Antibody mutations at the surface of a cyclophilin-like domain

The target is a bacterial cyclophilin-like domain-containing protein.

Target sequence (residues cited without a prefix): MSAACPAAAAEKLTITVTVAGKSFTIVLDDSVTTRALTARLPLELRMSDLNGNEKYAALGAPLPTRSERPGQIRAGDFMLFGDDCLVLFYETFPSAYSYTHLGRADDPEGLSQALGDGDVTVLFERKR

Starting antibody Fv (heavy chain H: and light chain L:, each numbered sequentially): VH: QVQLQESGPGLVKPSQTLSLTCSFSGFSLNYFFFNVGWIRQPSGKGLEWLAHIEGSSSEYYNPSLKSRLTISKDTSKNQVSLKITSVTAADTAVYFCARNLDYYLDFDDWGQGTLVTVSS VL: DIQMTQSTSSLSASVGDRVTITCRASQDIDNFLSWYQQKPGKAVKLLIYYASKLESGVPSRFSGSGSGTDYTLTISSLQQEDFATYFCLQQYSDPLTFGQGTKLEIK

The two are predicted to dock like this:
């Protein structure tokens, strides 16, 4: 009597971010917020640059929030500011602001380079 | 170059609602990344943070006063407002509005302040 | 709530003196601290943010230092226009809280 117990696969909730023809993976938290976000994908957003630290775009309709102060922003962090502003951070810096954490890029350096200077178009899609 | 100007009633009777307005020139509240806060100072005393509002319209309140405070913004008028209900003599103070633009929530520009006296 | 203590409420000094003003937090605030100058009839002025960063337009004689719970504002050579009241503010957690203030007076 042996039960072959399959190894529990570490399934990640992920999305694909496409920037300038290159694709990147963001690993999402599993939350009410990220489930609401993925239900709206695909999204193609013209994201604005802020302070050389982040790209942001408003969704136009709110998502659920659970805002917390991270203390430290890390390059690759994916967050919600307020209730409808998606933010992709590409620099590491301290912050007193509150965000709802959505996830994090698995290649933050590569994503940072692809985001570049200035405004950029970013395609967010569910990953198969 | 940015200017903030507080406007208030000067005199308010106990139990009434105090309404304050901060008007901006040289800065638009349609800008997304900012905070505007309200701080007060009773005569001869220290500064007390009351509330702040983000460009995203998220609101943050001093817990000791939260049930009496309402902060709001009106982007079409380029104004931020604060209401304090059920005022008492303890609410007599100079009221300041102040702006934050960076990630550290420091207030880089302040209005001159407006005195509000609560007296029967 | 995080309490900010400025142990000296009033300090006398002469033009040219080096002045230090201290601020102690009741817990580690991870450098989320700013310093302000207040003069009668004037808008409050930001001097230092994130413990040690000098605000644009503020004279270089002002500096901030410290970490954890202990923070210091230094004026390296006091000028006539520096006589004012100085406050610290922590931004680590709500409610945002100010120190009680240190009034710097001419000797």
């Amino acid at each position: 009597m042996s039960a072959a117990c399959p190894a529990a696969a570490a399934e990640k909730l992920t999305i694909t971010v496409t920037v300038a023809g290159k694709s990147f993976t963001i690993v999402l938290d599993d939350s009410v917020t990220t489930r609401a976000l993925t239900a709206r994908l695909p999204l193609e957003l013209r994201m604005s640059d802020l302070n050389g630290n982040e790209k942001y775009a408003a969704l136009g309709a709110p998502l659920p929030t659970r805002s917390e102060r991270p203390g430290q922003i890390r390059a690759g962090d994916f967050m919600l500011f307020g209730d409808d502003c998606l933010v992709l951070f590409y620099e590491t810096f301290p912050s007193a602001y509150s965000y709802t954490h959505l996830g994090r890029a698995d290649d933050p350096e590569g994503l940072s380079q692809a985001l570049g200077d200035g405004d950029v178009t970013v395609l967010f899609e569910r990953k198969r | 170059q940015v200017q903030l100007q507080e406007s208030g009633p000067g005199l308010v009777k106990p139990s009434q609602t105090l309404s304050l307005t901060c008007s901006f020139s040289g800065f638009s509240l349609n800008y997304f990344f900012f905070n505007v806060g309200w701080i007060r100072q009773p005569s001869g005393k220290g500064l007390e943070w009351l509330a702040h509002i983000e460009g995203s319209s998220s609101e943050y309140y001093n817990p000791s006063l939260k049930s009496r405070l309402t902060i709001s913004k009106d982007t079409s008028k380029n104004q931020v407002s604060l209401k304090i209900t059920s005022v008492t003599a303890a609410d007599t103070a100079v009221y300041f509005c102040a702006r934050n633009l960076d990630y550290y929530l420091d207030f880089d520009d302040w209005g001159q302040g407006t005195l509000v006296t609560v007296s029967s | 709530d995080i309490q900010m203590t400025q142990s000296t409420s009033s300090l006398s000094a002469s033009v040219g003196d080096r002045v230090t003003i201290t601020c102690r937090a009741s817990q580690d605030i991870d450098n989320f601290l700013s310093w302000y100058q207040q003069k009668p009839g004037k808008a409050v002025k930001l001097l230092i943010y994130y413990a040690s960063k000098l605000e644009s337009g503020v004279p270089s004689r002002f500096s901030g230092s410290g970490s954890g719970t202990d923070y210091t504002l230094t004026i390296s050579s006091l000028q006539q226009e520096d006589f004012a009241t100085y406050f610290c503010l922590q931004q680590y957690s709500d409610p945002l809280t100010f120190g009680q203030g240190t009034k710097l007076e001419i000797k």

All structures and effects on binding described here are computed estimates, presumably reasonable but never measured.

1. Predicted affinity after L:Q91->L stands below that of the starting design, which serves as the template until a better one replaces it. In CDR-L3, L:Q91 hydrogen-bonds to R69 through its backbone. Leucine has the same backbone atoms, so the polar side chain may help to position the loop, but the variant has no reliable modelled pose in which to check this.

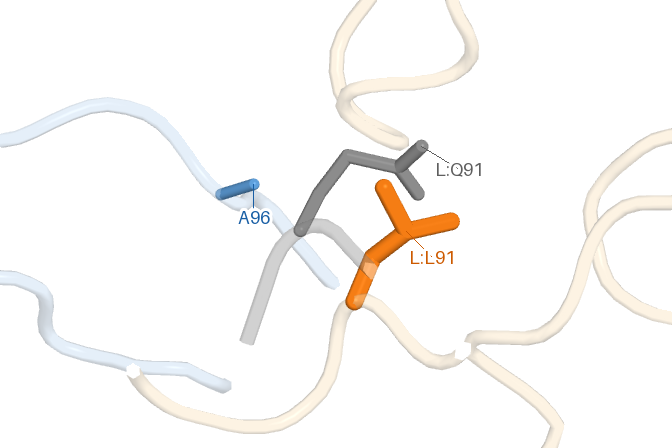
The L:Q91->L site near A96, with the old side chain in gray, the new one in orange and the target in blue. Here and below, any dashes link polar atoms that lie close in one sampled model; a bond that most other predictions lack is treated as absent in the text.

2. The H:Y31->F variant is predicted to associate less readily than the template. The CDR-H1 tyrosine only grazes L50, and the mutation removes just its hydroxyl. The resulting complex is uncertain, and so slight a contact does not explain the loss.

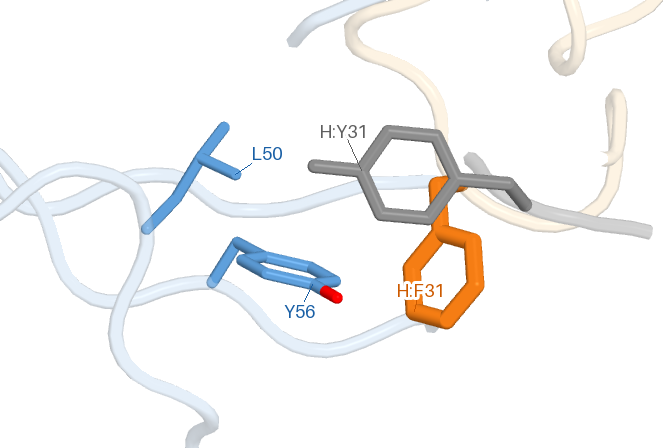
H:Y31->F laid onto the template's pose, beside L50 and Y56.

3. The computed affinity conferred by H:Y31->M roughly equals that of the template, which is retained. The flexible methionine makes no persistent contact with the target, suggesting that the tyrosine's light touch on L50 contributes little in this setting.

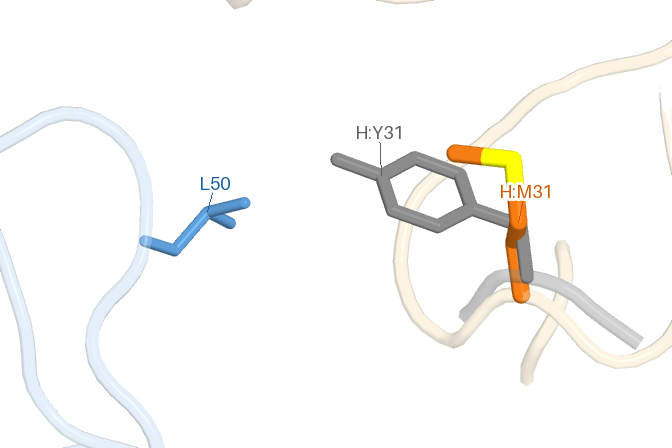
H:Y31->M, shown with L50 of the target.

4. What L:L96->W does is sharply reduce predicted binding. This CDR-L3 leucine lies just within reach of R69, and with tryptophan the antibody cannot be placed with confidence. The position commonly faces the heavy chain, so a bulky indole may disturb the packing between the loops.

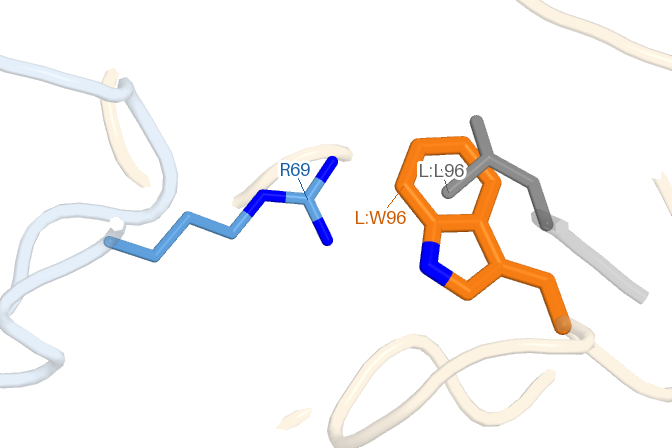
L:L96->W and the target's R69.

5. Modelled affinity after H:L105->I stands far below that of the template. The CDR-H3 leucine brushes R69 and A96, whereas its isomer yields no dependable pose. Isoleucine branches closer to the backbone and may alter the loop's conformation, so shape could matter here even though direct contact is slight.

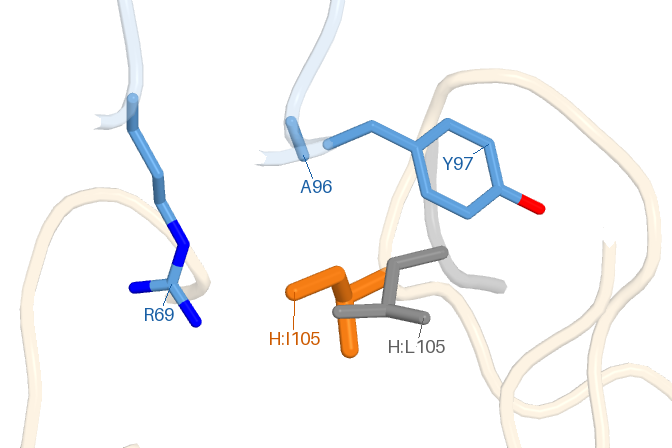
H:L105->I among R69, A96 and Y97.

6. With H:N100->R, the antibody is expected to associate far less readily than the template. The CDR-H3 asparagine forms a hydrogen bond to Y97, while the arginine's contacts cannot be assigned reliably. A long, charged side chain probably fits poorly in the space occupied by a small amide.

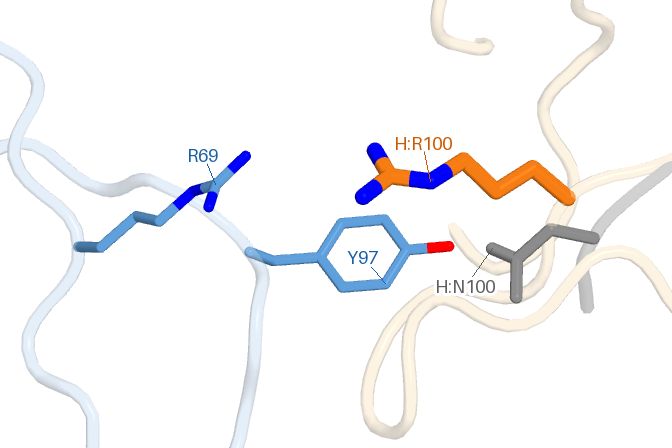
H:N100->R superimposed on the template's pose, with R69 and Y97.

7. The predicted affinity conferred by L:Q91->E trails that of the template by a wide margin. Glutamate nearly matches glutamine in shape and might seem a natural partner for R69, yet no convincing complex emerges. The original bond to R69 uses the backbone, so the new charge need not reach the arginine. Together with design 1, this suggests a preference for a neutral, polar side chain.

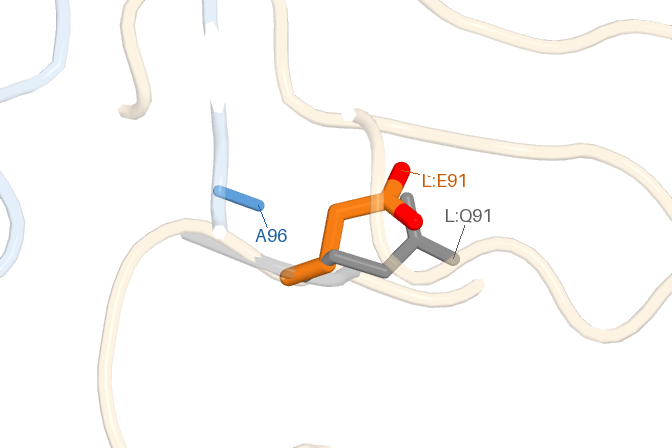
L:Q91->E in the vicinity of A96.

8. The joint effect of H:F33->A and H:Y60->G is to reduce predicted binding. In the template, H:F33 of CDR-H1 rests against L50 and F81, and H:Y60 of CDR-H2 only skims S98. Without both rings, the binding mode is uncertain. Lost hydrophobic packing is a plausible cause, as is the flexibility of glycine, and the two cannot be separated.

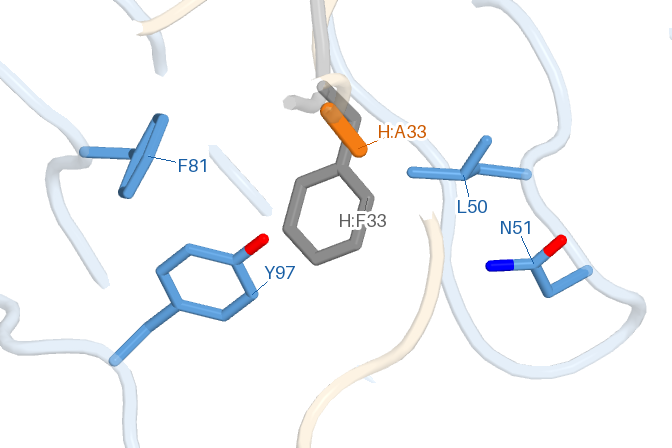
The H:F33->A site with L50, N51, F81 and Y97.

9. Predicted affinity after H:Y31->F and H:F32->I stands above that of the template, and this design becomes the new template. H:F31 now packs against L50, which the tyrosine hardly reached. H:I32 keeps the contact with C85 but, in this model, gives up the one with F81. Since H:Y31->F alone is unfavorable in design 2, the smaller neighbor may let the ring settle onto the hydrophobic patch. H:F32->I is not tested alone, so the gain belongs to the pair.

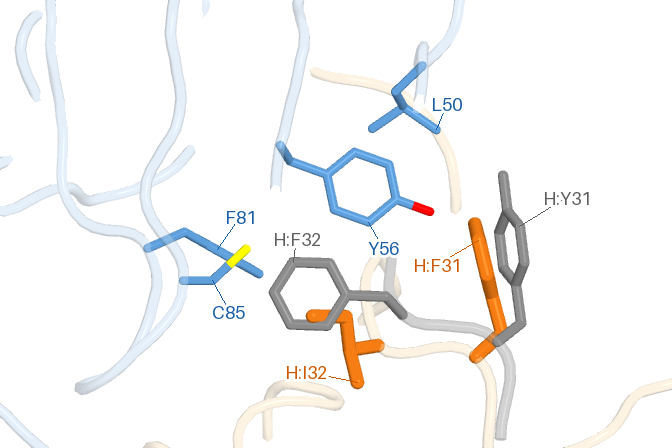
H:Y31->F and H:F32->I facing L50, Y56, F81 and C85.

10. What H:L101->D and H:Y103->D do together is greatly weaken computed binding. In CDR-H3, H:L101 has only marginal contact with Y97, as does its replacement with N51 and Y97. H:Y103 hydrogen-bonds to N51, N53 and E54 and packs against these residues, F93 and S95. H:D103 loses those hydrogen bonds and puts a negative charge near E54, although it keeps the backbone bond to A96 and lies against F93, S95 and Y97. Elsewhere, H:L105 gains packing with A96, and L:Y92 loses its backbone bond to R69.

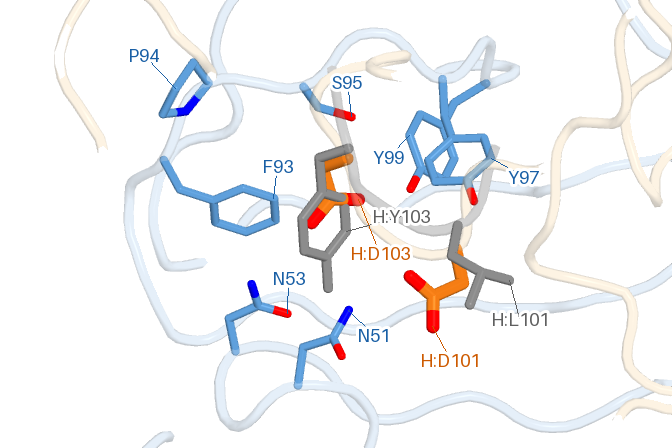
H:L101->D and H:Y103->D with N51, N53, F93, S95 and Y97.

11. The variant carrying only H:Y103->D is predicted to associate about as readily as the template, which stays in place. Again the three hydrogen bonds vanish and like charges meet at E54, and H:F31 also loses its packing with L50. The contacts do not readily explain this tolerance, though the backbone bond to A96 and the packing with F93 and S95 survive. The large loss in design 10 thus points to H:L101->D, alone or in combination with the second aspartate.

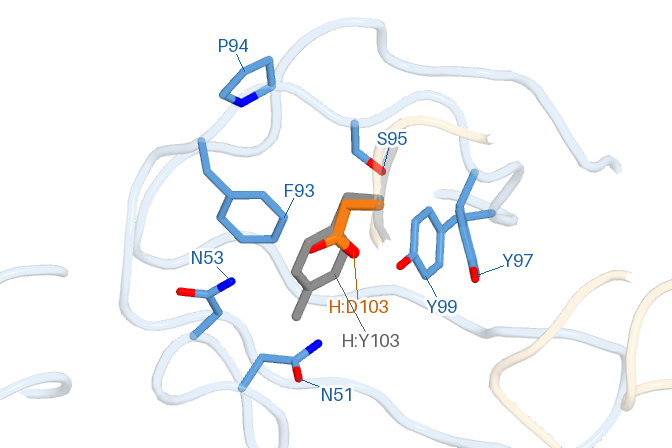
H:Y103->D with N51, N53, F93, P94 and S95.

12. The modelled affinity conferred by H:S58->G about equals that of the template, and the mutation is not kept. The CDR-H2 serine scarcely meets G82, and glycine has no lasting target contact. H:Y103 also loses its packing with N51, at no evident cost. The serine appears to be peripheral.

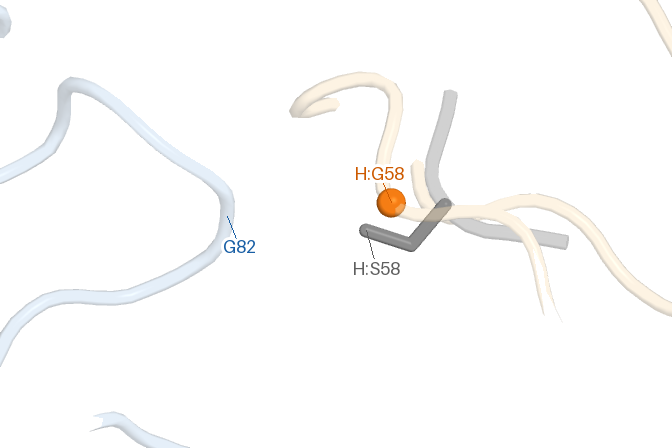
H:S58->G next to G82.

13. In essence, H:N100->S leaves predicted binding as it was, and the template is unchanged. Serine loses the hydrogen bond to Y97, H:D102 loses its backbone bond to the same residue, and L:F32 no longer packs against S95 and A96. In apparent compensation, Y97 bonds to the backbones of H:F33 and H:F34 and packs against H:E54. A small residue may allow a rearrangement that the arginine of design 6 does not.

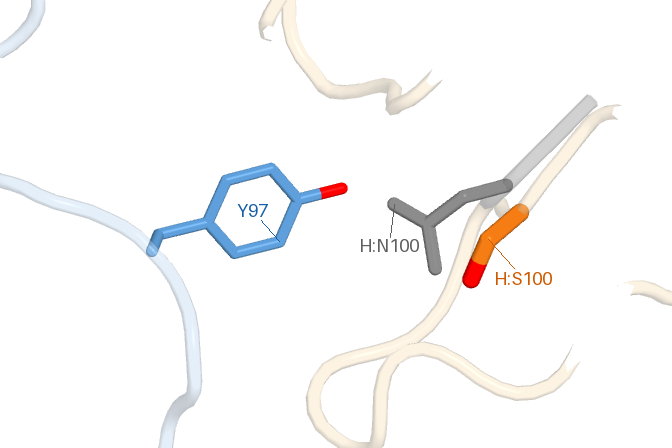
H:N100->S alongside Y97.

14. Predicted affinity after L:F32->W stands far above that of the template, and the mutation is carried forward. The CDR-L1 phenylalanine contacts G71, P94, S95 and A96, and tryptophan retains the last three. Its broader ring may cover this loop better, as aromatic faces pair well with proline. Y97 also exchanges its bond to H:N100 for bonds to the H:F33 and H:F34 backbones and packing with H:E54. A similar exchange brings no net gain in design 13, so the indole itself is the likelier source of the improvement.

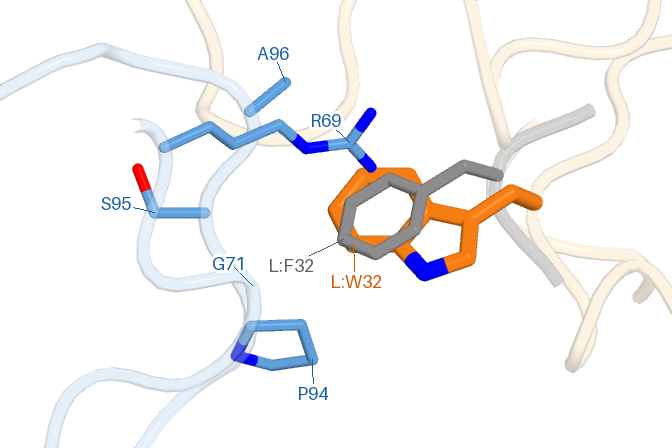
L:F32->W with R69, G71, P94, S95 and A96.

15. The H:F33->R variant is expected to associate less readily than the template and is set aside. Phenylalanine packs against L50, Y56 and F81, and its backbone bonds to Y97. Arginine contacts L50, F81 and Y97 and forms a salt bridge with the target's E54, but lacks the Y56 contact and the backbone bond. Meanwhile H:I32 shifts from C85 to Y56, H:L101 loses a backbone bond to Y97, and H:Y103 loses packing with E54. The salt bridge probably cannot repay these disruptions and the cost of placing a charge on a hydrophobic patch.

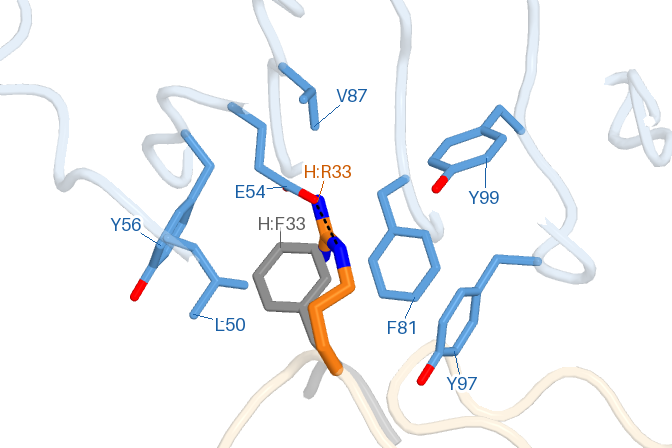
H:F33->R amid L50, E54, Y56, F81 and Y97.

The best design overall is design 14, which combines H:Y31->F, H:F32->I and L:F32->W. Its interface is modelled with confidence, and its predicted binding is far stronger than that of the starting antibody.

Final sequence: VH: QVQLQESGPGLVKPSQTLSLTCSFSGFSLNFIFFNVGWIRQPSGKGLEWLAHIEGSSSEYYNPSLKSRLTISKDTSKNQVSLKITSVTAADTAVYFCARNLDYYLDFDDWGQGTLVTVSS VL: DIQMTQSTSSLSASVGDRVTITCRASQDIDNWLSWYQQKPGKAVKLLIYYASKLESGVPSRFSGSGSGTDYTLTISSLQQEDFATYFCLQQYSDPLTFGQGTKLEIK

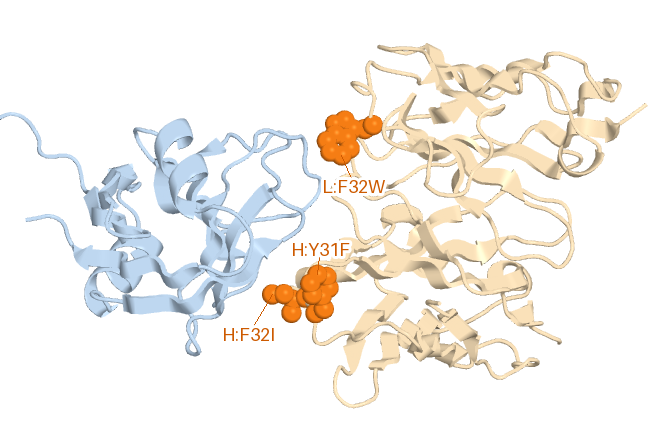
The whole final complex, with the target in pale blue, the antibody in pale orange and the side chains from H:Y31->F, H:F32->I and L:F32->W as orange spheres.

The predictions favor a binder that covers two surfaces of this target. The patch of L50, Y56, F81 and C85 suits nonpolar side chains, with H:F31 and H:I32 as a pair and an aromatic ring at H:33. The loop from P94 to A96 suits a broad aromatic at L:32, supported by L:Y50 and H:Y104 against P94. Antibody backbone groups supply much of the polar recognition: CDR-H1 and CDR-H3 bond to Y97, H:Y103 to A96, and L:Q91 and L:Y92 to R69.

The predictions also favor keeping a small polar residue at H:100, glutamine at L:91, and leucine at L:96, H:105 and probably H:101. They tolerate glycine at H:58 and, despite the tyrosine's many contacts, aspartate at H:103. They argue against arginine at H:33 or H:100, glutamate at L:91, paired aspartates at H:101 and H:103, extra bulk at L:96 and altered branching at H:105.